# Reshaping an antibody against a Streptomyces LuxR-family protein

Our target was a LuxR-family bacterial regulatory protein from Streptomyces, or possibly one domain of it: MLRSSEEIKTAIVKLLSQGYDDKVVAKRLGISLRTFQPHLADIMRRIGARNRLHAGYLLRDLDISHEKAVEQQER

The site was largely helical, with a charged patch at Asp42, Arg45 and Arg46, hydrophobic surface from Ile47, Tyr57, Leu58 and Leu62, and a loop leading to His66.

We began with this antibody Fv: VH: QVQLVQSGAELKKPGSSVKVSCKASGYKFKSYFINWVKQAPGQGLEWIGRILPGLGDTHYNQDFKDKATLTVDKSTNTAYMELSSLRSEDTAVYYCARGGLTPGEDWGQGTLVTVSS VL: DIQMTQSPSTLSASVGDRVTITCKASENIDNDVSWYQQKPGKAPKLLIYGASNLQTGVPSRFSGSGSGTDFTLTISSLQPDDFATYYCGQDYKLPFTFGQGTKVEVK

A model of the two together, with the target as the first chain:
């Protein structure tokens, strides 16, 4: 179970980047779609995305986690 | 160990320009914004803008869009901020700061730019 | 632009005191607030992100709370190393903005 809003957002980006749609992502995280949507909106606003395609483009490079240790290795 | 090392202090005349560097190490440079922050003497913090090095995407505080230009050199993991048409009000310490969503997860040591005749 | 207003501007305290600093946003910013510590001649240091998450390496005597418009940074038992200026900042929307700062000084 995810503990914080920031952890939920990190997980949302990870699962969306694997090609899952919103409903599937919400289900896998154990949250409602109604809870999922505000988190995604927060991400898009904070990264400066103008639409979802632009958000996907930015999020390909951007790491929004606060995990900075050795486990944040290049891919 | 994340490190942001900035170029040294600058003494400039009004009307000139300056380019401050911020060399990043210890993390994947393209994956985090580099934010730039102004702190005038004895004052608080003012966000100038940021750049995402991988794509070069920039966002500027409108107060600085005609003053600051942000660029990166991915081959040297270095971010740059150029300040143009310098005036005495531009005298400040300028910081670079790395972040994903949070703009200041790690900070450079600051660069003092002094503008005087 | 979102205005961040800190109070107090200056706070005199002794080692061992419980210190509370507040930050008010001019509009709802959910929990998109960070707190920074800055000592003279040094860069700011991130303490708290997302209103209440403690940054790695920051002592547990620091905590953050609040949501919406009203936010609080608390130092449960002030230590000598904690005399500094503290800033809140919002990353809810561009342009990012900071509070004017709170100086915590020796009583």

Binder residues carry H: or L: for the heavy or light chain, target residues have no prefix, and numbering runs sequentially along each chain. All structures and binding effects were predicted rather than measured, and may be mistaken. Each round was built on and compared with the template, the best design so far.

## 1. H:L55F

With H:L55F, predicted binding was essentially unchanged, and the template stayed. In CDR-H2, leucine and phenylalanine both rested against Tyr57 and Leu58. The larger ring, and a new hydrogen bond from its backbone to Asp61, brought no evident benefit.

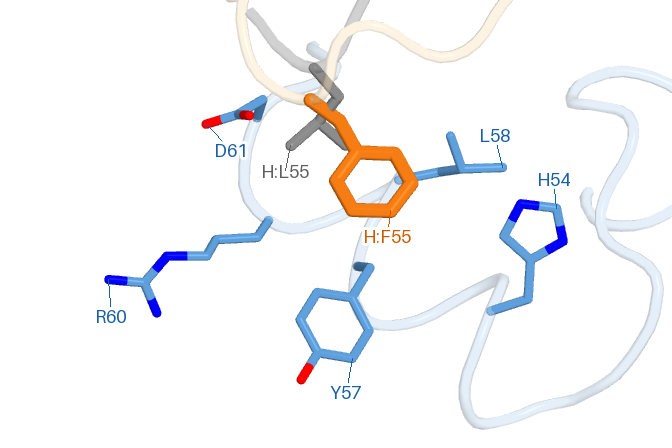
H:L55F near Tyr57, Leu58 and Asp61, with the old side chain gray, the new one orange and target residues blue. The close-ups each come from a single predicted structure, whose polar contacts are dashed; the description keeps to bonds found in a majority of the models.

## 2. H:L55Y, L:Y49L and L:Y92W

Together, H:L55Y, L:Y49L and L:Y92W ranked worse and were dropped. H:Leu55 had touched Tyr57 and Leu58, framework residue L:Tyr49 had met Glu6 and His66, and L:Tyr92 in CDR-L3 had held Arg45. The variant could not be placed reliably, and no single swap could be blamed.

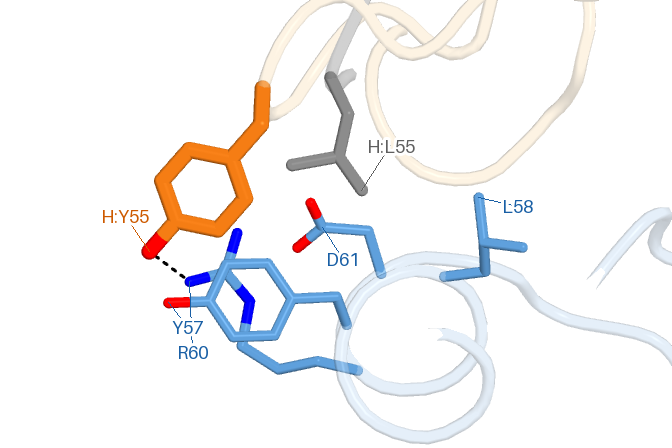
H:L55Y near Tyr57 and Leu58.

## 3. L:D32E

L:D32E reduced predicted binding and was discarded. This CDR-L1 aspartate had formed salt bridges with Arg45 and Arg46 while sitting near the acidic Glu6 and Asp42. A longer acid may have worsened that repulsion, though there was no dependable structure to check.

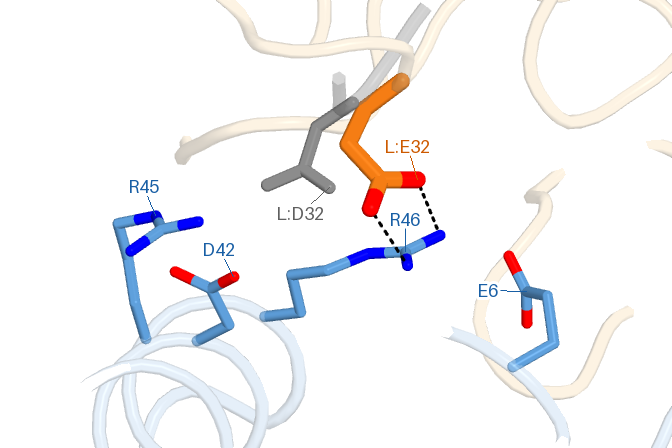
L:D32E among Glu6, Asp42, Arg45 and Arg46.

## 4. H:K28T

H:K28T ranked about level with the template and was not kept. The CDR-H1 lysine had leaned on Glu74, whereas threonine found no lasting partner, suggesting that this contact contributed little.

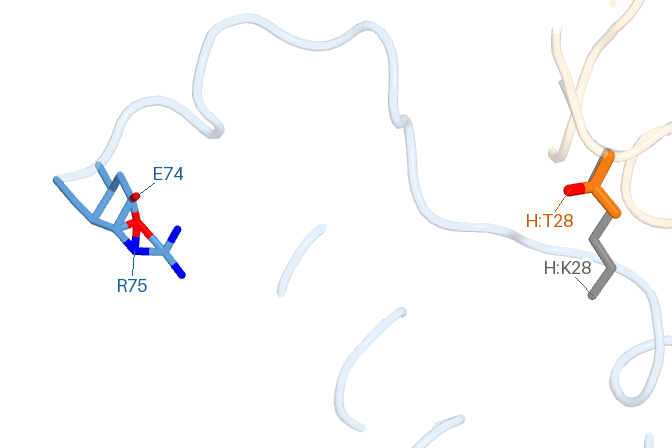
H:K28T near Glu74 and Arg75.

## 5. H:E105Y

H:E105Y improved predicted binding and gave us a new template. Both residues lay against His66 from CDR-H3, but an aromatic ring plausibly offered the histidine a broader surface. Elsewhere, H:His59 gained a hydrogen bond to the Gly48 backbone, and L:Gln55 replaced H:Thr102 in bonding to His66, so the benefit may have been partly indirect.

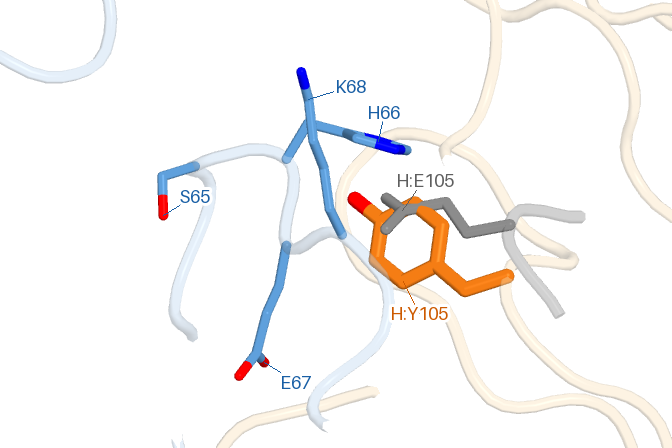
H:E105Y near His66 and Glu67.

## 6. L:D91S

Predicted binding was about the same after L:D91S, so aspartate remained. In CDR-L3, its salt bridge with Arg46 became a serine hydrogen bond, while the backbone bond to that arginine survived. A neutral polar partner apparently sufficed.

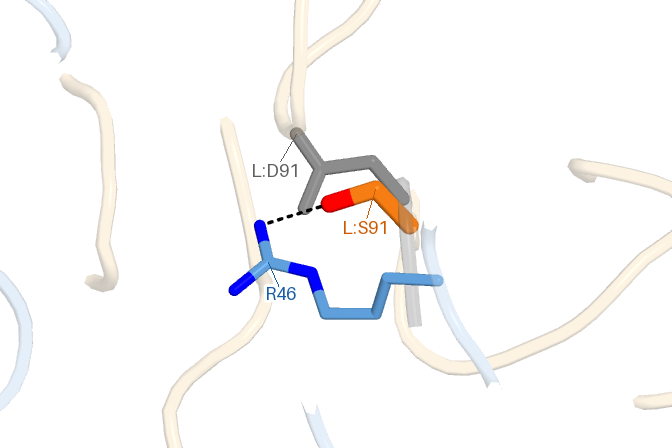
L:D91S beside Arg46.

## 7. H:Y32V

H:Y32V ranked far lower and was dropped. The CDR-H1 tyrosine had nestled against Asp63 and Glu67, hydrogen-bonding to both. Valine lacks both the reach and the hydroxyl, a likely explanation, although its binding arrangement remained uncertain.

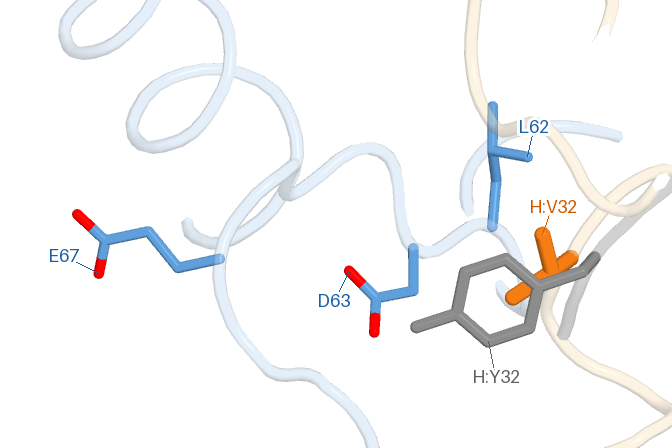
H:Y32V near Leu62, Asp63 and Glu67.

## 8. H:L52I, H:R98G and L:D32G

The design combining H:L52I, H:R98G and L:D32G was expected to be a much weaker binder and was set aside. H:Leu52 had contacted Leu58 and Leu62, while salt bridges had joined H:Arg98 to Glu67 and L:Asp32 to Arg45 and Arg46. The glycines removed those charges and may have loosened their loops, but no trustworthy complex emerged, and the effects could not be separated.

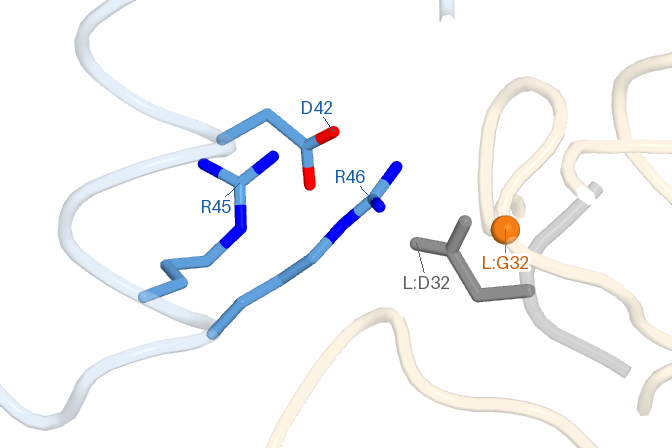
L:D32G near Asp42, Arg45 and Arg46.

## 9. H:L55V

H:L55V ranked higher and entered the template. Valine preserved leucine's contact with Tyr57 and added a hydrogen bond from its backbone to Asp61. Recall that phenylalanine had made that bond without benefit. Perhaps the compact side chain fitted better, but the contacts alone did not explain the gain.

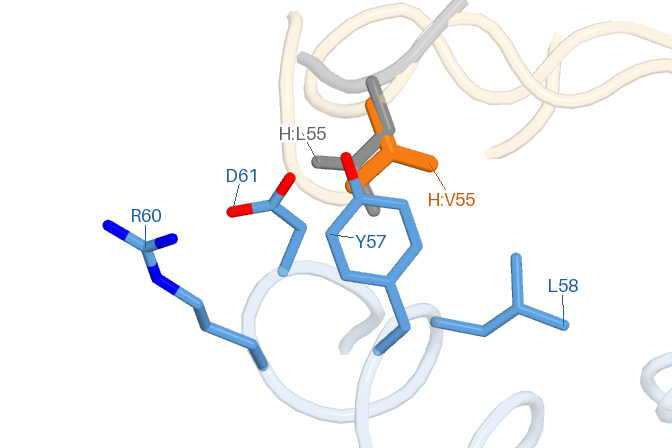
H:L55V near Tyr57 and Asp61.

## 10. L:D32Y

Predicted binding improved with L:D32Y, which was carried forward. The salt bridges to Arg45 and Arg46 disappeared, but tyrosine lay against Asp42 and Arg46 and hydrogen-bonded to Asp42. Turning a repulsive neighbour into a partner, with added ring contact, probably outweighed the loss. That would also fit glutamate's earlier setback.

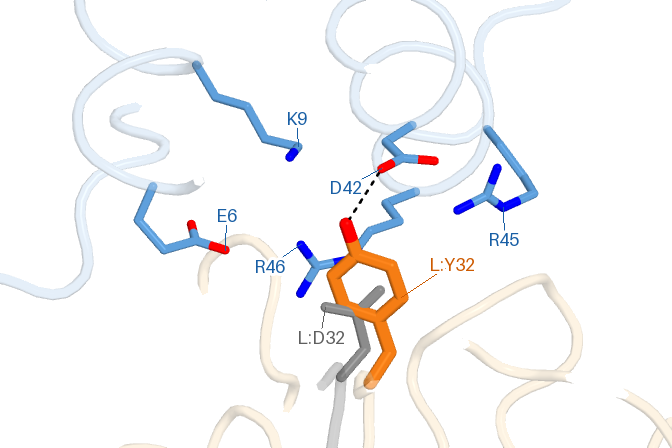
L:D32Y among Lys9, Asp42, Arg45 and Arg46.

## 11. H:F33I

H:F33I left the ranking much the same, and the template stood. Either side chain reached Leu62 from CDR-H1, so the ring seemed dispensable. Other shifts may have cancelled out: H:Leu101 gained contact with Ile47, for example, while H:Asp57 lost its hydrogen bond to His54.

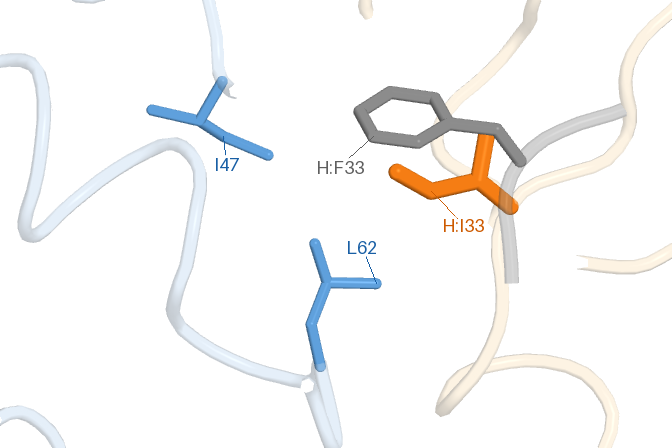
H:F33I near Ile47 and Leu62.

## 12. H:T102S

H:T102S left predicted binding effectively unchanged and was not adopted. The CDR-H3 threonine had only grazed Arg46, whereas serine hydrogen-bonded to it. Such bonds compete with water, which may be why this one added little.

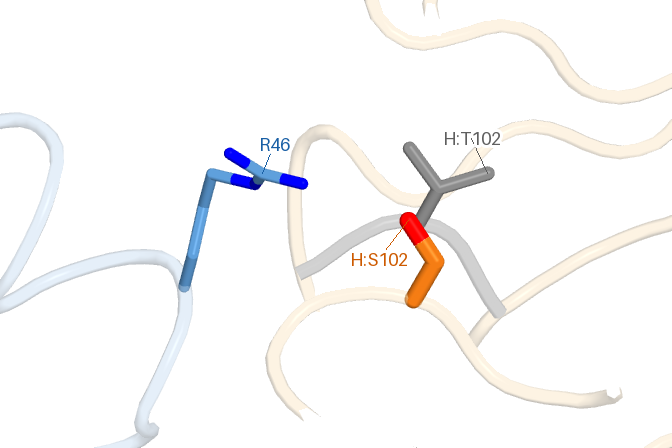
H:T102S beside Arg46.

## 13. H:V55E

H:V55E ranked worse, so valine stayed. Glutamate gave up the Tyr57 contact and the backbone bond to Asp61, merely brushing Arg60 and Asp61. A charged side chain seemed poorly suited to a spot where nonpolar ones had settled against Tyr57.

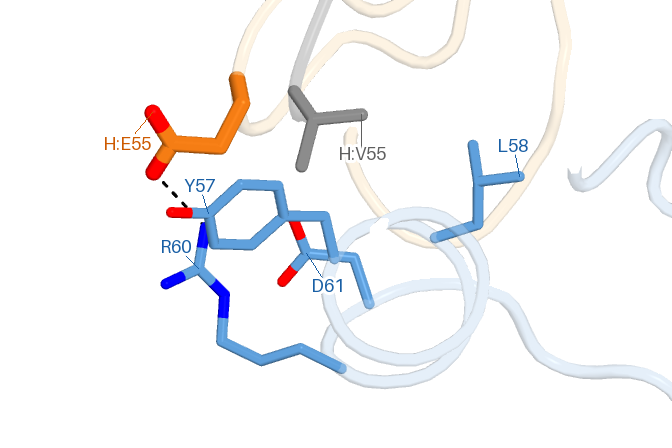
H:V55E near Tyr57, Arg60 and Asp61.

## 14. H:F33I, H:D57E and H:G100S

With H:F33I, H:D57E and H:G100S, the design was expected to be a stronger binder and became the template. H:Ile33 still met Leu62, and H:Glu57 in CDR-H2 kept aspartate's His54 hydrogen bond and Leu58 contact. In CDR-H3, where glycine had hardly reached the target, H:Ser100 bonded to the Asp63 backbone.

Elsewhere, H:Leu52 and H:Leu101 reached Ile47 and H:Tyr105 bonded to His66, while H:Val55 and H:His59 lost hydrogen bonds. Since H:F33I alone had been neutral, the gain presumably needed one or both of the other swaps.

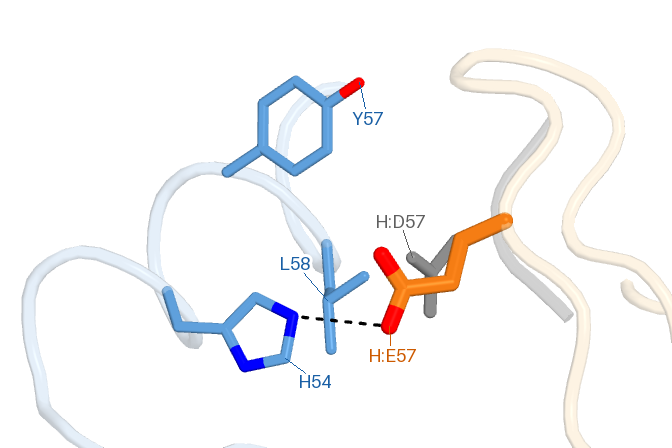
H:D57E near His54, Tyr57 and Leu58.

## 15. H:S31F, H:H59Q and L:F96L

H:S31F, H:H59Q and L:F96L together ranked about even and were not retained. H:Phe31 traded serine's hydrogen bond to the Asp61 backbone for surface contact, keeping the backbone link to Asp63. H:Gln59 bonded to the Ile47 backbone, which histidine had only skimmed, and L:Leu96 lost a faint contact with Arg46. Hydrogen bonds to His54 and His66 also disappeared, so gains and losses may have balanced.

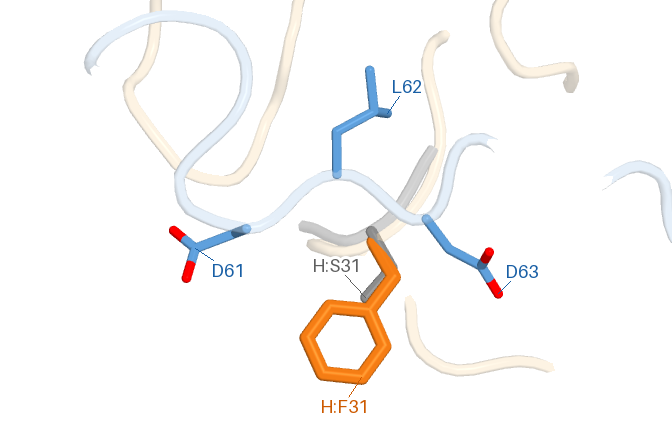
H:S31F near Asp61, Leu62 and Asp63.

## What the predictions favored

The best design came from round 14: VH: QVQLVQSGAELKKPGSSVKVSCKASGYKFKSYIINWVKQAPGQGLEWIGRILPGVGETHYNQDFKDKATLTVDKSTNTAYMELSSLRSEDTAVYYCARGSLTPGYDWGQGTLVTVSS VL: DIQMTQSPSTLSASVGDRVTITCKASENIDNYVSWYQQKPGKAPKLLIYGASNLQTGVPSRFSGSGSGTDFTLTISSLQPDDFATYYCGQDYKLPFTFGQGTKVEVK

It carried H:F33I, H:L55V, H:D57E, H:G100S, H:E105Y and L:D32Y, and ranked far better than the start, with a confidently modelled interface.

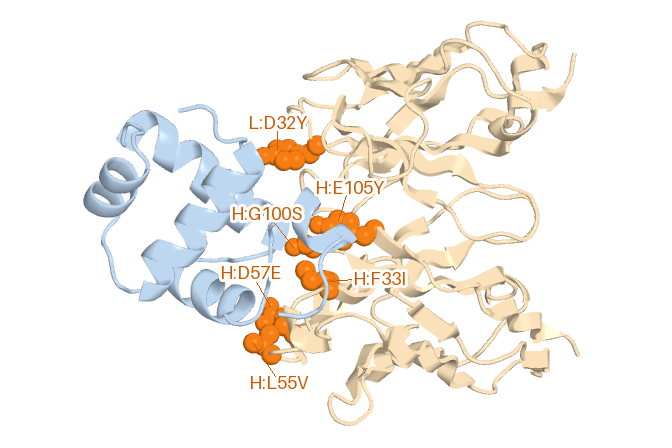
The final complex, with the target pale blue, the binder pale orange and side chains that differ from the start as orange spheres.

So what did this target want? The predictions favored tyrosines against its polar residues: H:Tyr32 at Asp63, H:Tyr105 at His66, and L:Tyr32 among Lys9, Asp42 and Arg46. Its hydrophobic surface was covered by the aliphatic H:Ile33, H:Leu52, H:Val55 and H:Leu101, with compact valine preferred at H:55.

Around these, the best model placed hydrogen-bonding groups: H:Ser31, H:Arg50 and H:Ser100 held the target's backbone, and H:Glu57 met His54. L:Tyr92 and L:Asp91 engaged Arg45 and Arg46, although serine served about equally at L:91.

The predictions argued against glutamate at L:32 or H:55, against shrinking H:Tyr32 to valine and, less specifically, against the combinations in rounds 2 and 8. They favored side chains suited to all their neighbours, and an extra hydrogen bond alone was often not enough.